The target is the pEK499-p136 HEPN domain-containing protein from Gammaproteobacteria.

Target sequence, possibly a single domain: MMISNMISNFKEVTSHSCGSFSTTKDLVARNAISDIAIVMSYSLLEGFFHEEYEFYVKNEKRKKPKELSALINTLLHDRQVSLKEWRKRRKVIDLVRVLRNAVVHSNGIIESDFDKEKCEELLGEDVFESSDHYPRLSLSRSLHLVREFKGIADEYAEAVFIRPNNALQRTSR

Starting nanobody, numbered sequentially along the chain: QVQLVETGGGLVQPGGSLRLSCTASGFTFFILAMTWYRQAPGKQRELVAVISVSTGRTNYTDSVRGRFTISRDNTKNMVYLQMNSLKPEDTAVYYCNVLYSGSWGQGTQVTVSS

This is the structural model for those sequences.
Amino acid sequence: MMISNMISNFKEVTSHSCGSFSTTKDLVARNAISDIAIVMSYSLLEGFFHEEYEFYVKNEKRKKPKELSALINTLLHDRQVSLKEWRKRRKVIDLVRVLRNAVVHSNGIIESDFDKEKCEELLGEDVFESSDHYPRLSLSRSLHLVREFKGIADEYAEAVFIRPNNALQRTSR
Amino acid sequence: QVQLVETGGGLVQPGGSLRLSCTASGFTFFILAMTWYRQAPGKQRELVAVISVSTGRTNYTDSVRGRFTISRDNTKNMVYLQMNSLKPEDTAVYYCNVLYSGSWGQGTQVTVSS
């Protein structure tokens, strides 16, 4: 119920907010959509790739990477799968982890070493900064982030489960 | 949370057919693919068939290719497994799953016995 309502509200707000910003309400909505997009995008990858790692990587002596992007990289290497622009995408995942942590754990405060120029390079010039808080995404960038991260999972699933001519790889558990 | 309900299992003779159904309910925003797994007693759960939500393309493990067909209802989060030319080695509990899920249903028992 809760996540389903959030998704419905996100679609409705992004549909209505494609116009110009003119009020304090519009900025509050933009910031809420940005926070939702950041959390949803990261949580999607986290849920999918942690489950995939548990099903595929069977070597108990091998330490599971703590960072999501490193975990995904391990899977790509082990399964001999390439993703488009993976080096850049990996950096974007790491940046979004920092933003997600600010949204959920740090009351919107980012560690002092935040690199605004790198954030703009990876996420584009549609990144806005409030005076006391981490950067927020434009409405367009928020929607695009969700699609980009889903696209990473889609591309992996297609390469691993759908496209191979060989038999599906069996999973333990 | 996603809830999964499998139905359609049963006892059949070798060479027979069964059609399994699965309903996925709950949170379904990010469904990449729908799958069937099976687990025989004393064995690990294995992926049997997959269908991509975005492309409709399918894949199968070699032991069932040509005999089983996975399909879905594009308007609903439902997936099916048509199982033909069943063999004793197909005896297992069959589970459906969605790739974003982490949840498993109770499964449905398929028993192929001469």

All structures and binding outcomes here are predictions, with no measurements behind them.

## Candidate 1: positions 30 and 102

The binder takes tyrosine in place of Phe30 (CDR1) and glutamate in place of Gly102 (CDR3). Phe30 rests against target Leu44, Val146 and Lys150, while Gly102 grazes target Glu51.

This binder is a weaker predicted hit than the starting sequence, which remains the working design. No reliable pose emerges. A hydroxyl on a hydrophobic patch or an acid beside Glu51 could be responsible.

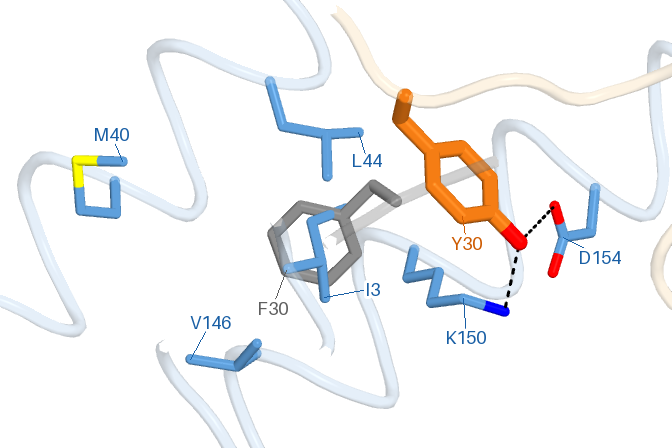
Tyrosine (orange) in place of Phe30 (gray), with target residues including Leu44, Val146 and Lys150 (blue). Throughout, dashed lines are the polar contacts of just the one model drawn; the text goes by what most predictions agree on, which may be fewer bonds.

## Candidate 2: position 59

The mutation is alanine in place of Asn59 (CDR2). The asparagine hydrogen-bonds to the backbone of target Phe161 and touches target Ile162 and Leu168.

Predicted affinity is diminished versus the working design, and the binder cannot be placed with confidence. The lost amide probably matters, since a methyl group cannot replace its hydrogen bond.

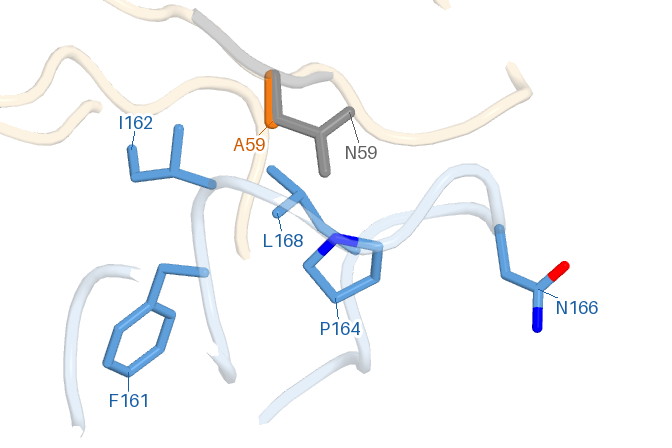
Alanine in place of Asn59, overlaid on the earlier pose, with target Phe161, Ile162 and Leu168.

## Candidate 3: positions 27 and 52

This candidate has tyrosine in place of Phe27 (CDR1), which has no stable target contact, and phenylalanine in place of Ser52 (CDR2), which touches target Ile162.

In silico, the pair should leave affinity about the same. Tyr27 makes no lasting contact, while Phe52 covers target Ala157, Glu158, Phe161 and Ile162. Binder Val50 loses Phe161 and Ile162, so the ring may simply take over its neighbor's packing. Neither mutation is kept.

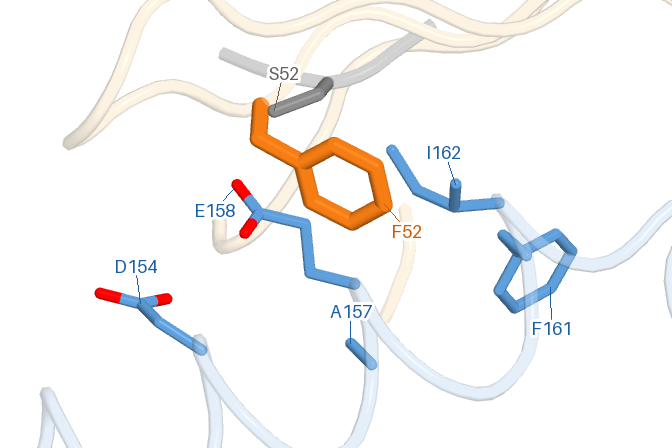
Phenylalanine in place of Ser52, with target Ala157, Glu158, Phe161 and Ile162.

## Candidate 4: position 101

CDR3 receives arginine in place of Ser101, which only brushes target Glu51.

The candidate is predicted to outperform the working design and replaces it. Arg101 lies against Glu51, and binder Tyr100 gains contact with target Gly47. A long, positive side chain plausibly suits this acidic spot, although no salt bridge appears in this model.

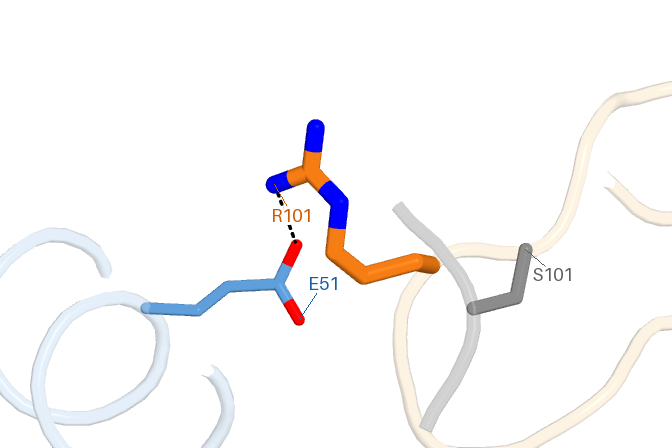
Arginine in place of Ser101, with target Glu51.

## Candidate 5: positions 52, 55 and 59

CDR2 takes leucine in place of Ser52, aspartate in place of Thr55 and glutamate in place of Asn59. Ser52 and Thr55 hydrogen-bond to target Glu158, and Asn59 to the target backbone at Phe161, Ile162 and Arg163.

Under these mutations, computed affinity moves sharply downward, with no dependable pose. The likely cost is trading hydrogen-bond donors for acids that face a carboxylate and the backbone, though the three effects cannot be separated.

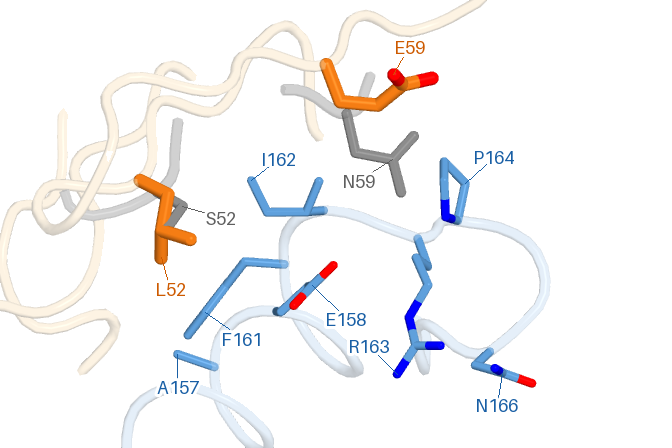
Glutamate in place of Asn59 and leucine in place of Ser52, with target Glu158, Phe161, Ile162 and Arg163.

## Candidate 6: positions 28 and 100

The binder has valine in place of Thr28 (CDR1), which grazes target Met2, and leucine in place of Tyr100 (CDR3), which lies on target Gly47 and Phe48.

It is a weaker modelled hit than the working design. Val28 has no stable contact, Leu100 keeps only Phe48, and binder Phe27 loses Met2. A flat ring may cover the helix surface at Gly47 better than a branched side chain does.

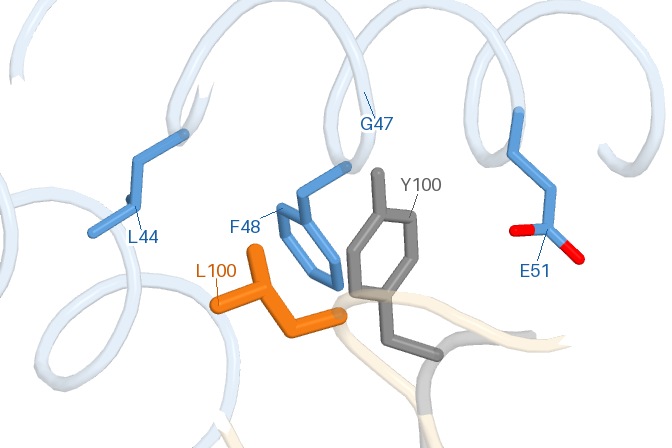
Leucine in place of Tyr100, with target Leu44, Gly47, Phe48 and Glu51.

## Candidate 7: positions 50 and 59

CDR2 carries asparagine in place of Val50 and isoleucine in place of Asn59. Both old residues touch target Ile162, and Asn59 also bonds to the surrounding target backbone.

Expected affinity is greatly diminished versus the working design, and no convincing pose is found. The polarity seems mismatched at both sites: an amide faces a hydrophobic side chain, and a hydrocarbon faces backbone hydrogen-bonding groups.

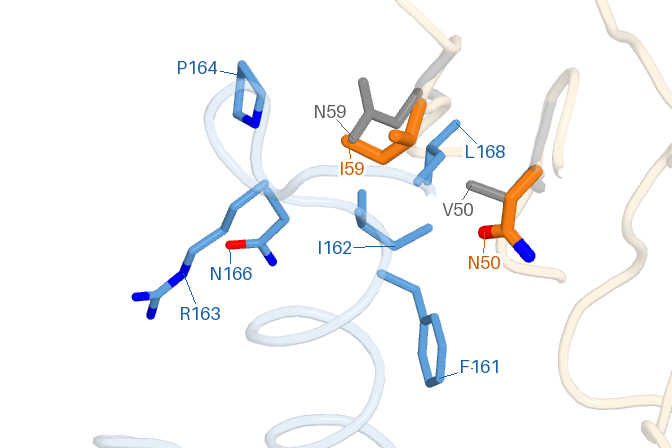
Isoleucine in place of Asn59 and asparagine in place of Val50, overlaid on the earlier pose, with target Phe161, Ile162 and Leu168.

## Candidate 8: positions 52 and 54

CDR2 takes glycine in place of Ser52 and arginine in place of Ser54. Ser52 bonds to target Glu158 and touches Ile162, while Ser54 skims target Lys150, Asp154 and Glu158.

In silico, the pair should raise affinity, and both mutations join the working design. The pose shifts, leaving Gly52 just brushing Ile162. Arg54 lies along Asp154 and forms a salt bridge with target Glu155, despite nearby target Lys84. Binder Phe27 gains target Leu44, and binder Phe29 gains target Val146 and Lys150. Charge pairing and better CDR1 packing may both contribute.

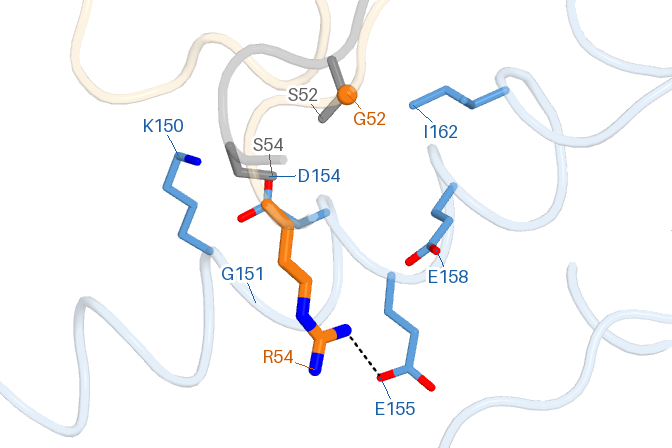
Arginine in place of Ser54 and glycine in place of Ser52, with target Asp154, Glu155, Glu158 and Ile162.

## Candidate 9: positions 33 and 101

The mutations are leucine in place of Ala33 (CDR1), which grazes target Ile162, and asparagine in place of Arg101, which now forms a salt bridge with target Glu51.

This set is predicted to underperform the working design. Leu33 reaches target Ala157 and Phe161, but Asn101 holds no contact and the CDR1 phenylalanines change partners. Losing the salt bridge may outweigh any added packing.

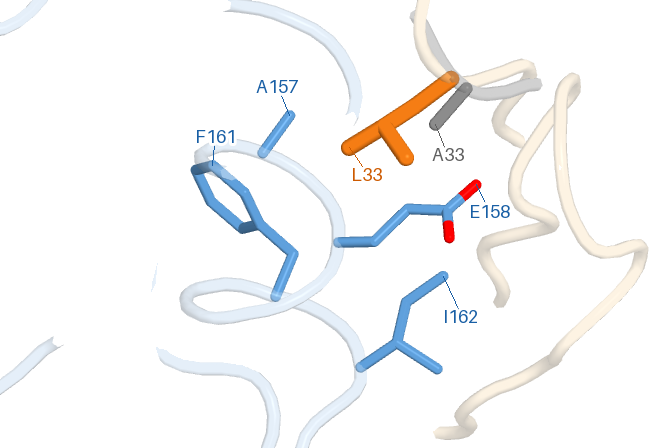
Leucine in place of Ala33, with target Ala157, Phe161 and Ile162.

## Candidate 10: positions 31 and 100

The binder receives glutamine in place of Ile31 (CDR1) and isoleucine in place of Tyr100. Ile31 makes a backbone hydrogen bond with target Lys150. Tyr100 covers target Gly47, Phe48 and Glu51, bonding to the backbone of the first two.

Under this pair, predicted affinity drops steeply, and the pose is unresolved. Isoleucine offers neither ring nor hydroxyl, a likely cost, although Gln31 may share the blame.

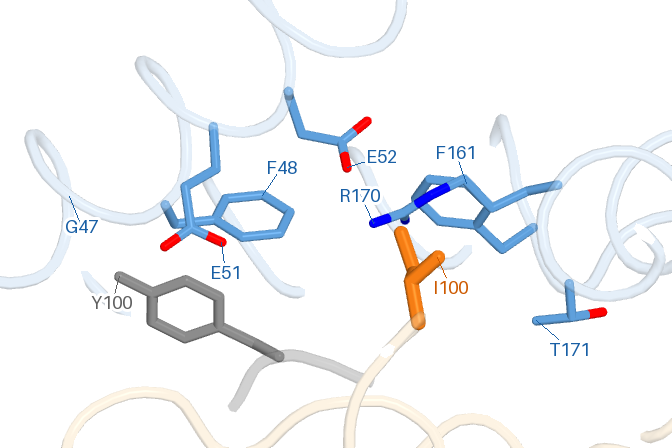
Isoleucine in place of Tyr100, overlaid on the earlier pose, with target Gly47, Phe48 and Glu51.

## Candidate 11: position 52

CDR2 has alanine in place of Gly52, which lightly touches target Ile162.

This binder is predicted to be a comparable hit to the working design and is not kept. Ala52 meets target Glu158 and Ile162, while CDR1 loses some packing. Gains and losses appear to cancel.

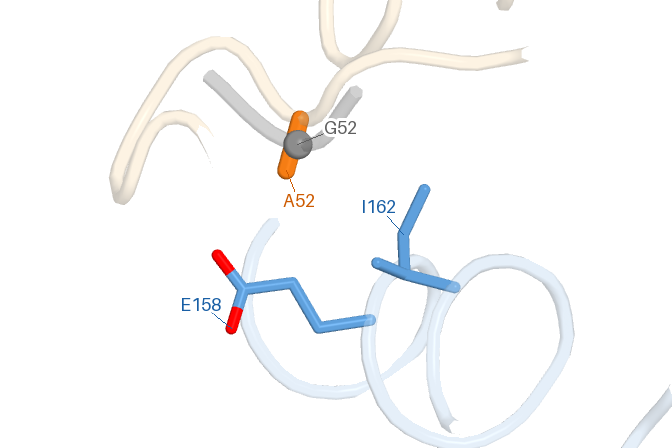
Alanine in place of Gly52, with target Glu158 and Ile162.

## Candidate 12: positions 57 and 100

This candidate has glycine in place of Arg57 (CDR2) and serine in place of Tyr100. Arg57 forms a salt bridge with target Glu158 and touches Ile162, while Tyr100 covers target Gly47, Phe48 and Glu51.

Computed affinity is far below that of the working design. Gly57 only skims Ile162, Ser100 has no lasting contact, and binder Arg54 loses its bridge to target Glu155. New backbone bonds from the framework to target Arg170 and Ser172 apparently cannot offset the losses in two loops.

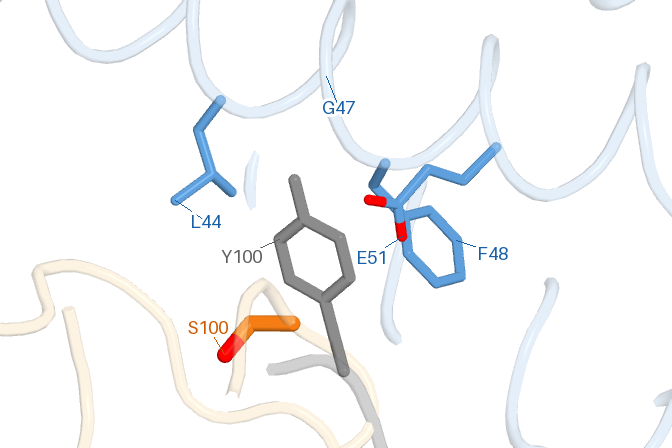
Serine in place of Tyr100, with target Gly47, Phe48 and Glu51.

## Candidate 13: positions 28, 33 and 52

The binder takes glycine in place of Thr28, leucine in place of Ala33 and alanine in place of Gly52. Thr28 has no stable contact, and the other two graze target Ile162.

In silico, the set should lower affinity. Leu33 sits against target Ala157, Phe161 and Ile162, and Ala52 against Glu158 and Ile162. However, binder Phe27 leaves target Leu44, and binder Ile31 and Arg54 lose their hydrogen bond and salt bridge, respectively. Gly28 may make CDR1 too flexible.

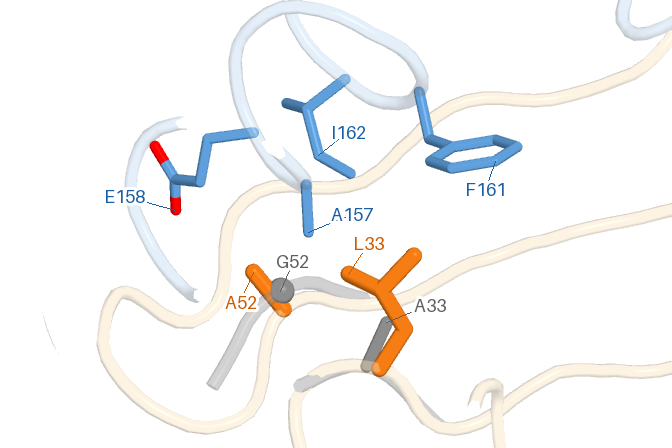
Leucine in place of Ala33 and alanine in place of Gly52, with target Ala157, Glu158, Phe161 and Ile162.

## Candidate 14: positions 30 and 54

The mutations are lysine in place of Phe30 and histidine in place of Arg54. Phe30 sits among target Leu44, Phe48, Lys150 and Ala153, while Arg54 engages target Asp154 and Glu155.

The pair is predicted to underperform the working design by a wide margin, with no trustworthy pose. Lysine probably brings charge into a hydrophobic patch, and the mostly neutral histidine is a poor salt-bridge partner.

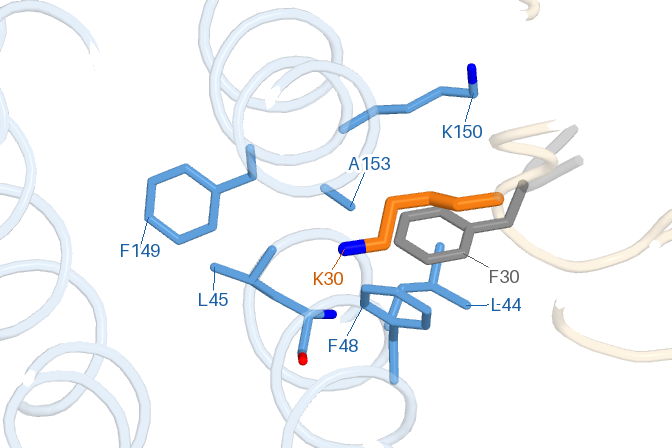
Lysine in place of Phe30, overlaid on the earlier pose, with target Leu44, Phe48, Lys150 and Ala153.

## Candidate 15: positions 33, 52 and 58

The binder takes leucine in place of Ala33, alanine in place of Gly52 and valine in place of Thr58 (CDR2). All three old residues just brush target Ile162.

Under this set, predicted affinity moves upward, and all three are kept. Leu33 meets target Ala157 and Phe161, Ala52 meets target Glu158, and binder Arg54 switches its salt bridge to Glu158. Val58 still only grazes Ile162, so its contacts do not explain the gain. Candidate 13 shares Leu33 and Ala52, so the difference lies in keeping Thr28, adding Val58, or both.

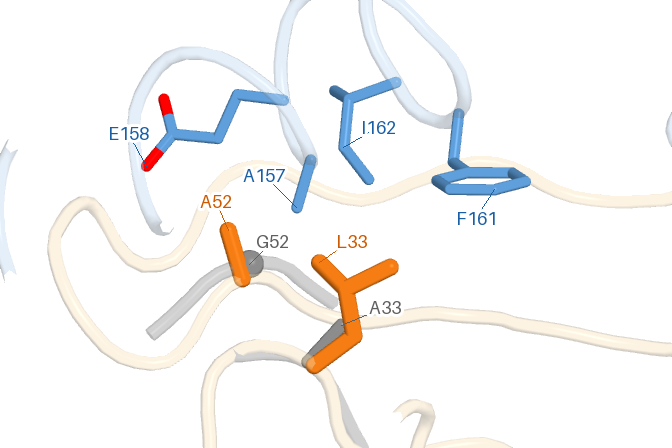
Leucine in place of Ala33 and alanine in place of Gly52, with target Ala157, Glu158, Phe161 and Ile162.

## What the target wants

Candidate 15 is the best design overall, carrying Leu33, Ala52, Arg54, Val58 and Arg101. It is predicted to bind far better than the starting nanobody, with moderate confidence in the modelled interface.

Final sequence: QVQLVETGGGLVQPGGSLRLSCTASGFTFFILLMTWYRQAPGKQRELVAVIAVRTGRVNYTDSVRGRFTISRDNTKNMVYLQMNSLKPEDTAVYYCNVLYRGSWGQGTQVTVSS

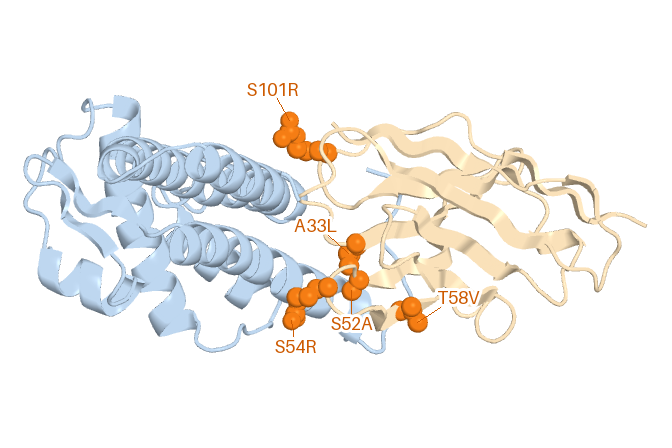
The final complex, with the target pale blue, the binder pale orange and side chains that differ from the start as orange spheres.

The predictions favor aromatic binder residues over target Leu44, Gly47 and Phe48, especially Phe30 and Tyr100, supported by Phe27, Phe29, Leu32 and Leu99. Binder Leu33 and Val50 extend the hydrophobic contact to target Phe161 and Ile162. Beside them, the amide of binder Asn59 is preferred to alanine.

They also favor positive or hydrogen-bonding side chains near the target's acids: binder Arg101 for Glu51, and binder Arg54, Thr55 and Arg57 for the stretch from Asp154 to Glu158. Binder position 52 appears to tolerate several sizes.

The predictions argue against polar groups at binder positions 30 and 50, acids at 55, 59 and 102, nonaromatic residues at 100, and removal of the interface arginines. Each of these cautions rests on combined mutations, so the share of any one position remains an inference.